Scientist: The target is MmarC6_1603, a UPF0235 protein from Methanococcus maripaludis. Its site spans several strands and neighbouring loops, and the binder is an antibody Fv.

Target: MIKEIVKESEKGILIDIEVTTNAKKNEIGKINEWRKRIEIRIKEQPIEGKANKAIIKFLKGIFKSEISINSGTTSSQKTVLIPDKTKEDVVKILKKEIKSI

Starting binder: VH: QVQLVQSGAEVKKPGASVKVSCKASGYTPGDNNLNWMRQAPGQGLEWMGWIIEGYNITKYADKFQGRVTFTLDTSISTAYMELSRLRSDDTAVYYCARNGHPKGGSLVYWGQGTLVTVSS VL: DVVMTQSPLSLPVTLGQPASISCRSSQSLAKGNGKSKLHWYLQKPGQSPQLLIYKVSNRASGVPDRFSGSGSGTDFTLKISRVEAEDVGVYYCMQSQHTVDTFGQGTKLEIK

Folding the sequences together gives this model.
Amino acid sequence: MIKEIVKESEKGILIDIEVTTNAKKNEIGKINEWRKRIEIRIKEQPIEGKANKAIIKFLKGIFKSEISINSGTTSSQKTVLIPDKTKEDVVKILKKEIKSI
Amino acid sequence: QVQLVQSGAEVKKPGASVKVSCKASGYTPGDNNLNWMRQAPGQGLEWMGWIIEGYNITKYADKFQGRVTFTLDTSISTAYMELSRLRSDDTAVYYCARNGHPKGGSLVYWGQGTLVTVSS
Amino acid sequence: DVVMTQSPLSLPVTLGQPASISCRSSQSLAKGNGKSKLHWYLQKPGQSPQLLIYKVSNRASGVPDRFSGSGSGTDFTLKISRVEAEDVGVYYCMQSQHTVDTFGQGTKLEIK
Repeated sequence: MIKEIVKESEKGILIDIEVTTNAKKNEIGKINEWRKRIEIRIKEQPIEGKANKAIIKFLKGIFKSEISINSGTTSSQKTVLIPDKTKEDVVKILKKEIKSI
Repeated sequence: QVQLVQSGAEVKKPGASVKVSCKASGYTPGDNNLNWMRQAPGQGLEWMGWIIEGYNITKYADKFQGRVTFTLDTSISTAYMELSRLRSDDTAVYYCARNGHPKGGSLVYWGQGTLVTVSS
Repeated sequence: DVVMTQSPLSLPVTLGQPASISCRSSQSLAKGNGKSKLHWYLQKPGQSPQLLIYKVSNRASGVPDRFSGSGSGTDFTLKISRVEAEDVGVYYCMQSQHTVDTFGQGTKLEIK
């Protein structure tokens, strides 16, 4: 299931995320399998530039790589690029981090 | 067959901005990177950055960070490169190019180039 | 960033003779199980660059078999077995192994 959510690209792995702001701590939440999105919870308030910086910093700590993020049509639905990782690497890390449903 | 057709030559003054377009035709759908390069007169190719088509995720070379913006208008299959606060050493031919395979990395299709001249 | 260094920068060649261009990267390009993402381009006078060789040794469509590429790690070579007049131009190596792409300085091939 996680393998279906991560997508390969020439520059790395693409993951669609759903951002929850004002969380108690920074964490990877649950997967929405229908929407093919992973919840990212951050403590920061929903101020666009600050939220994106917080997401990048959080995910950089987990994946140990320079995370890129798009400016989606809505602030809560975003896509991230995880460079210099294989699909297998990312799936393994996500399995460690994701809460069960 | 895939073709990339760029906008025409431009003459700008220092401090201005320029926006070069790159229109794709004959394009086969897929997640591909569009790259922007430039070549100053008598100089080699310089990579400026890429945009991942379909995701609007960008990477800029450090020297252009803060001055360059890549955008994409999918409705007309046209990408744009905008460079601001132009200096005379930004005088160059600007190229768009894209890979032929989503996981490739080699630049198979090149635009014809756009000369941008920055002079006082 | 990975620095790509070409040698020589100027290459005068007699028609029909072989030519060889070296490309060295400041970091190894030997990541993963596949061939390095090291590519060669030719820019003929007055033209846009065109792909010659991709992933070290694969010829692009329509490229004659007198062009060959080799190498691994940090050292790569483009060879032309017999130079023809149409081969005149500037040759660039490029790496796309990392998120930042980088080109060599170019090698200008001329007929003596």

Colleague: The site pairs a charged stretch, K7 to K11, with a largely hydrophobic patch of L14, T79 and L81. Binder residues are marked VH or VL and numbered sequentially along each chain; unmarked residues are the target's. All structures and outcomes here are computed predictions, not measurements.

Scientist: VH K103, in CDR-H3, forms a salt bridge with E8. After VH K103Y, how does binding compare with the parent sequence, our best so far?

Colleague: It is predicted to be comparable, so the parent stays. Tyrosine finds no lasting contact, suggesting that the bridge is dispensable here.

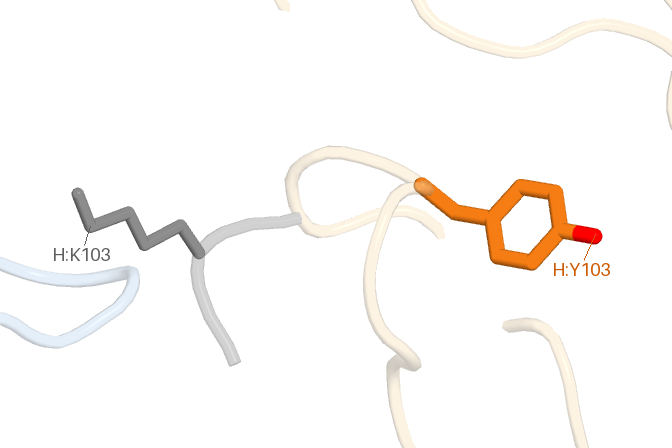
VH K103Y, old side chain gray and new orange, with no target residue (blue in close-ups) near enough to draw. Here and below, any dashes link polar atoms that lie close in one sampled model; a bond that most other predictions lack is treated as absent in the text.

Scientist: VH T58, in CDR-H2, has no regular partner. What consequence does VH T58H have?

Colleague: Essentially none for predicted binding, and it is not kept. Histidine only grazes S68 and S71, probably too lightly to matter.

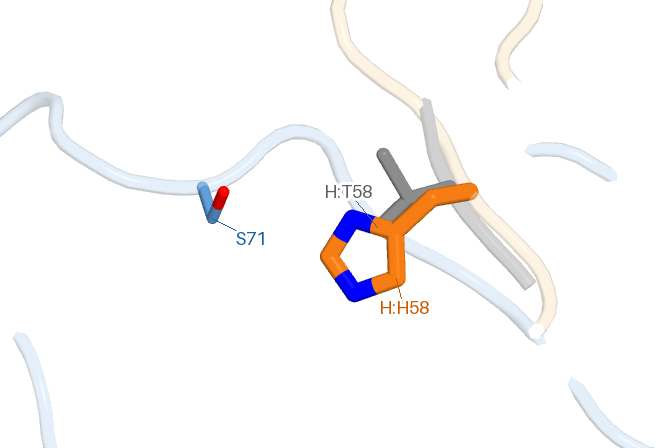
VH T58H with target S71.

Scientist: VH Y55 hydrogen-bonds to K7 and N70 and rests against L14 and T79. VH N99 brushes E10, VL Q97 brushes D84, and VL T99 meets P83. Is VH Y55T/N99Y with VL Q97K/T99S beneficial, detrimental or neutral?

Colleague: Strongly detrimental in the prediction, which cannot place the binder reliably. Losing the tyrosine ring may contribute, but no mutation is isolated.

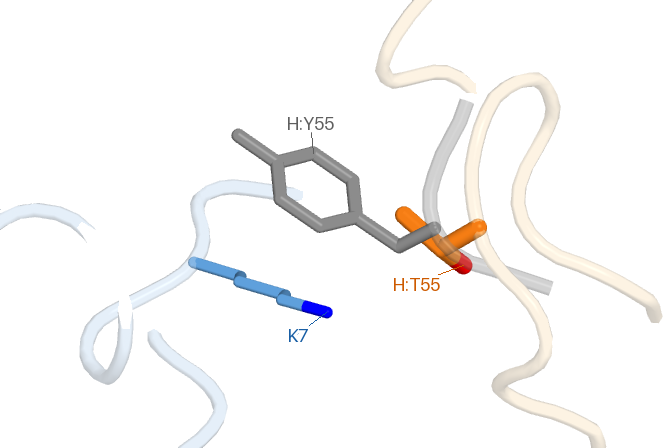
VH Y55T with target K7.

Scientist: VH I57 lies against N70, T79 and L81, VH G104 and G105 skim E10, and the VL H98 backbone bonds to K11. Can VH I57T/G104H/G105N with VL H98W be regarded as beneficial?

Colleague: No, predicted binding is far worse, and the binder's position is uncertain. Reduced hydrophobic contact or the loss of flexible glycines could be responsible.

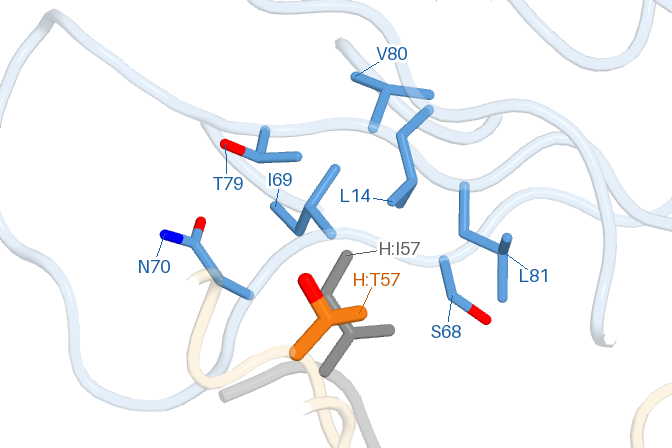
VH I57T with target residues including N70, T79 and L81.

Scientist: VH H101, in CDR-H3, makes no consistent contact. If VH H101F were the only difference, would binding stay the same?

Colleague: Yes, roughly, as modelled, so the parent stands. The ring covers S9 and E10, but hydrogen bonds from VH N33 and Y55 disappear, perhaps cancelling the gain.

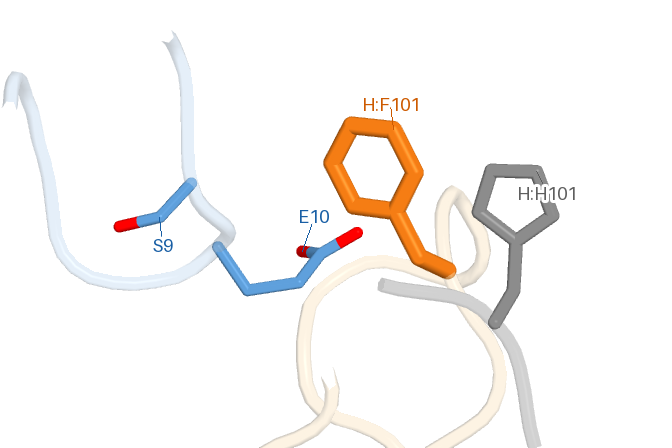
VH H101F with target S9 and E10.

Scientist: VH Y55 and I57 cover the hydrophobic patch, VH N56 grazes N70 and S71, and VH N99 grazes E10. Suppose VH Y55V/N56Y/I57Y/N99R is introduced. What happens?

Colleague: Binding is expected to weaken greatly, and no dependable arrangement emerges. Reshaping three adjacent CDR-H2 residues may spoil their fit, though the arginine could also matter.

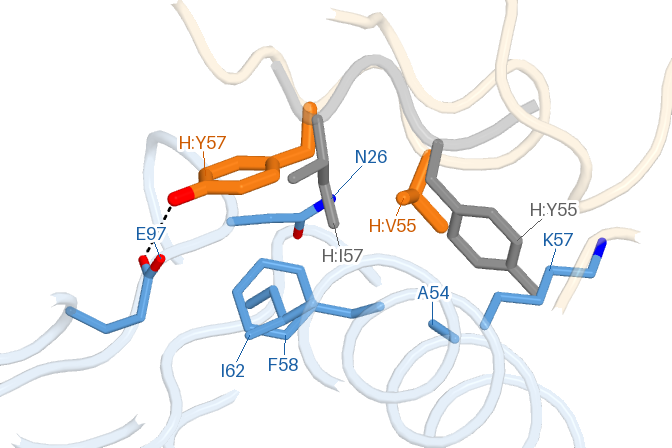
VH Y55V/I57Y with target residues including A54, K57 and F58.

Scientist: VH N33, in CDR-H1, hydrogen-bonds to E10. How does VH N33Y compare with the parent sequence?

Colleague: It is predicted to bind better and becomes the parent. Tyrosine lies along S9, E10 and K11, hydrogen-bonding to S9 and the K11 backbone. A broad ring with a polar tip probably suits this stretch by supplying both packing and hydrogen bonds.

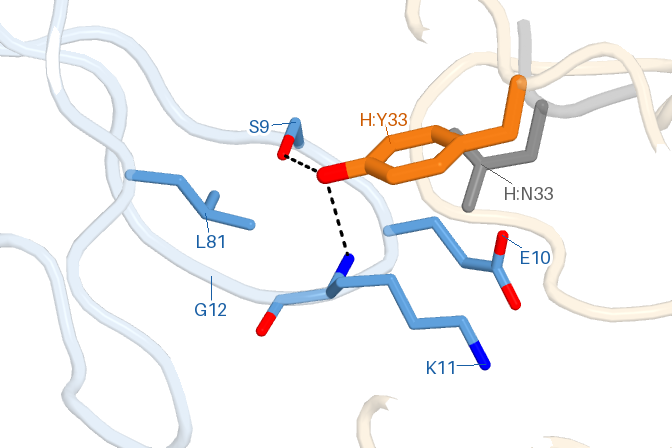
VH N33Y with target S9 through G12 and L81.

Scientist: In this parent, VH D31 of CDR-H1 forms a salt bridge with K7. What does VH D31E do to binding?

Colleague: Computed binding hardly changes, so aspartate stays. Glutamate preserves the bridge and reaches L14, apparently too conservative a change to matter.

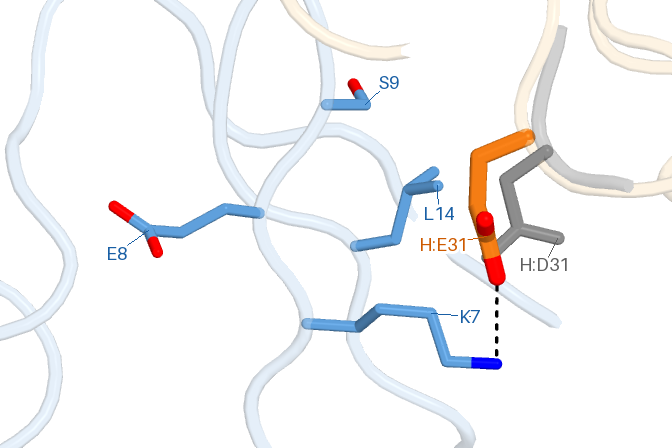
VH D31E with target K7, E8, S9 and L14.

Scientist: VH P102 shares a backbone hydrogen bond with E10. Which label fits VH P102L: beneficial, detrimental or neutral?

Colleague: Detrimental, by prediction. Leucine loses that bond and only skims E10, while the VH D31 bridge to K7 and the VH Y33 packing against S9 also go. Those wider shifts may be the cost.

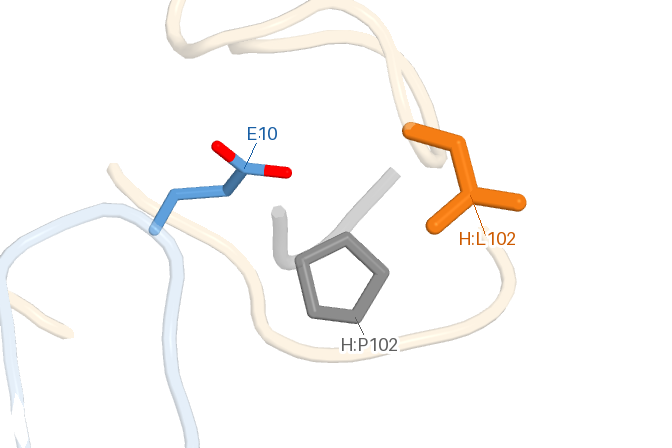
VH P102L with target E10.

Scientist: VH K103 still pairs with E8. Does VH K103N count as beneficial?

Colleague: No, modelled binding is weaker. Asparagine loses E8, but so does tyrosine without penalty in the earlier parent. The cause may lie elsewhere: VH Y33 releases S9, and VH D31 leaves K7 for the like-charged E10.

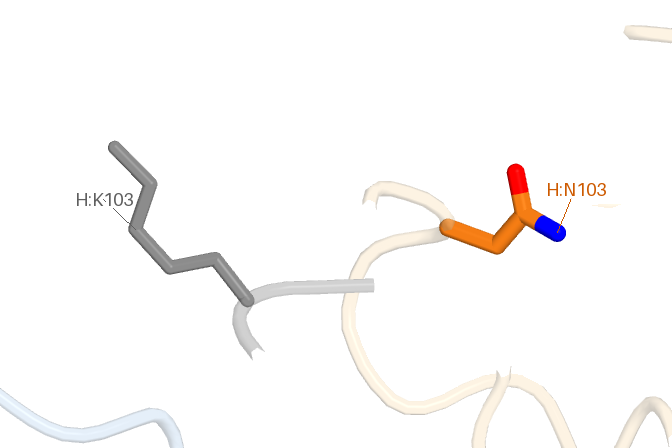
VH K103N, with no target residue near enough to draw.

Scientist: Back at VH P102 and its backbone bond to E10, would VH P102R alone leave binding the same?

Colleague: Yes, predicted binding is similar, and the parent stays. Arginine also gives up the bond and only brushes E10, so that loss alone seems not to explain the leucine result.

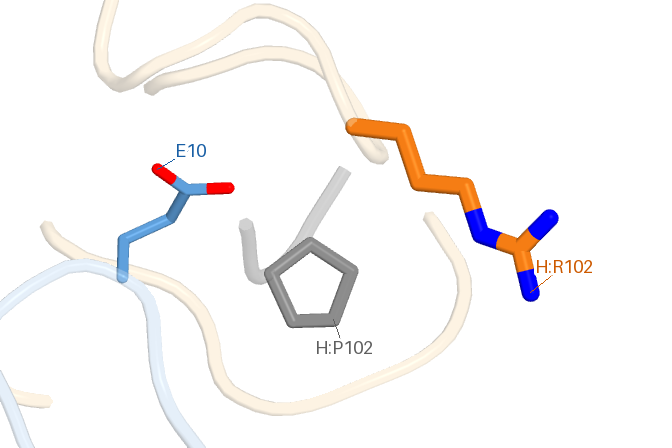
VH P102R with target E10.

Scientist: VH D31 pairs with K7, VH Y33 covers S9 to K11, VH Y55 contacts K7, L14 and T79, and VH N56 skims N70 and S71. What if the step is VH D31Q/Y33R/Y55D/N56H?

Colleague: Expected binding falls sharply, with no trustworthy placement. Replacing two interface rings with charged side chains plausibly strips away packing, though the four effects cannot be separated.

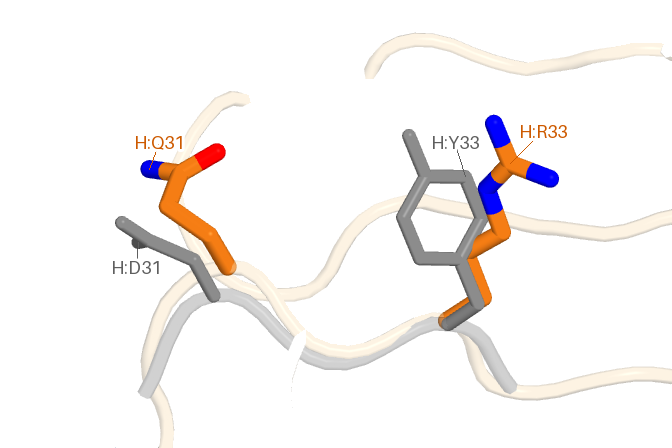
VH D31Q/Y33R, with no target residue near enough to draw.

Scientist: VH G30 and G100 lack stable contacts, VH Y33 spans S9 to K11, and VL H98 bonds to K11. How does VH G30Y/Y33D/G100D with VL H98F compare with the parent?

Colleague: It is predicted to bind worse. VH D33 touches only K11, VH Y30 and D100 find no partner, and VL F98 loses the K11 bond and grazes D84. Trading the ring for an acid near E10 is a plausible but unproven cause.

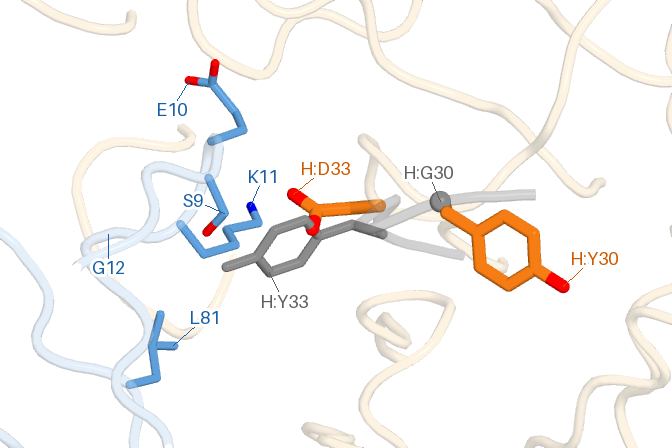
VH G30Y/Y33D with target S9 through G12 and L81.

Scientist: VH D31 has its salt bridge to K7. What is the consequence of VH D31I?

Colleague: Predicted binding becomes stronger, and this is the new parent sequence. Isoleucine gives up the bridge and settles against S9 and L14. Since glutamate also reaches L14 without benefit, nonpolar packing seems more useful here than a charge pair.

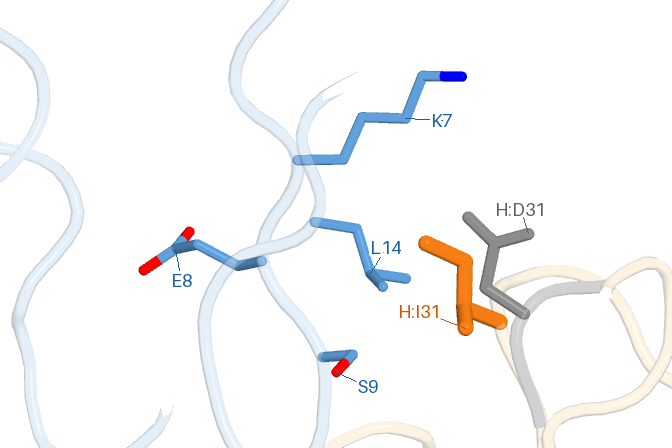
VH D31I with target K7, E8, S9 and L14.

Scientist: VH N99, G100 and H101 now lack steady partners, while the VL H98 backbone bonds to K11. How would you label VH N99S/G100D/H101F with VL H98G?

Colleague: Slightly beneficial in the prediction, and all four carry forward. VH S99 hydrogen-bonds to E10, VH D100 brushes it, VH F101 covers E8 to E10, and VL G98 keeps the K11 bond. Losses, including the VH K103 bridge and VH P102 backbone bond, may limit the gain. No single mutation earns the credit, and VH H101F alone is neutral in the starting binder.

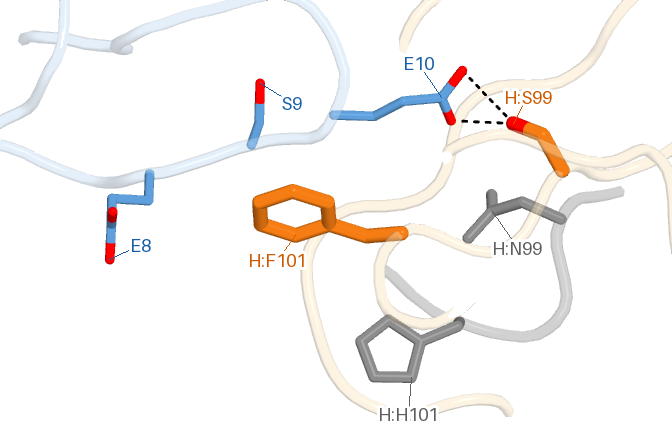
VH N99S/H101F with target E8, S9 and E10.

Scientist: VL G98, in CDR-L3, holds K11 through its backbone. Can VL G98Q be called beneficial?

Colleague: No, it is computed to be inconsequential, so glycine stays. Glutamine makes the same bond, which presumably needs no particular side chain.

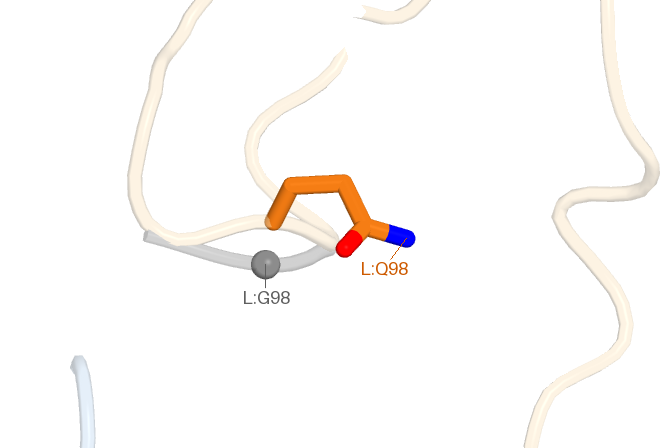
VL G98Q, with no target residue near enough to draw.

Scientist: Which variant ranks highest overall?

Colleague: The one carrying VH D31I/N33Y/N99S/G100D/H101F and VL H98G. It is predicted to bind far better than the start, with a confidently modelled interface.

Its sequence: VH: QVQLVQSGAEVKKPGASVKVSCKASGYTPGINYLNWMRQAPGQGLEWMGWIIEGYNITKYADKFQGRVTFTLDTSISTAYMELSRLRSDDTAVYYCARSDFPKGGSLVYWGQGTLVTVSS VL: DVVMTQSPLSLPVTLGQPASISCRSSQSLAKGNGKSKLHWYLQKPGQSPQLLIYKVSNRASGVPDRFSGSGSGTDFTLKISRVEAEDVGVYYCMQSQGTVDTFGQGTKLEIK

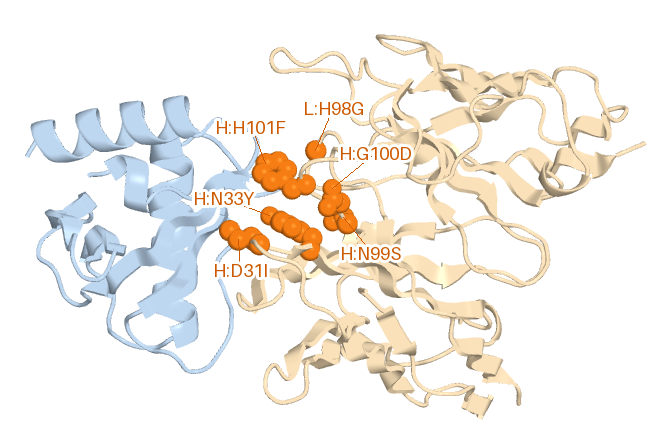
The final complex, target pale blue and binder pale orange, with side chains that differ from the start as orange spheres.

Scientist: So what does this target want from a binder?

Colleague: The predictions most clearly favor tyrosine at VH 33, packing and hydrogen-bonding along S9 to K11, and nonpolar isoleucine at VH 31 against S9 and L14. With less certainty, they favor a small hydrogen-bonding residue at VH 99 together with an aromatic at VH 101, both beside E10.

In the best model, the bulky hydrophobic VH W50, Y55 and I57 cover the L14, T79 and L81 patch, and polar VH N56 bonds to S71. VL T99 meets P83, while acidic VL D101 and the backbone at VL 96 and 98 hold K11.

The predictions argue against VH P102L and VH K103N, although other residues are tolerated at both positions. They also discourage combined mutations that replace VH Y33, Y55 or I57, since every such step ranks lower, usually by a wide margin.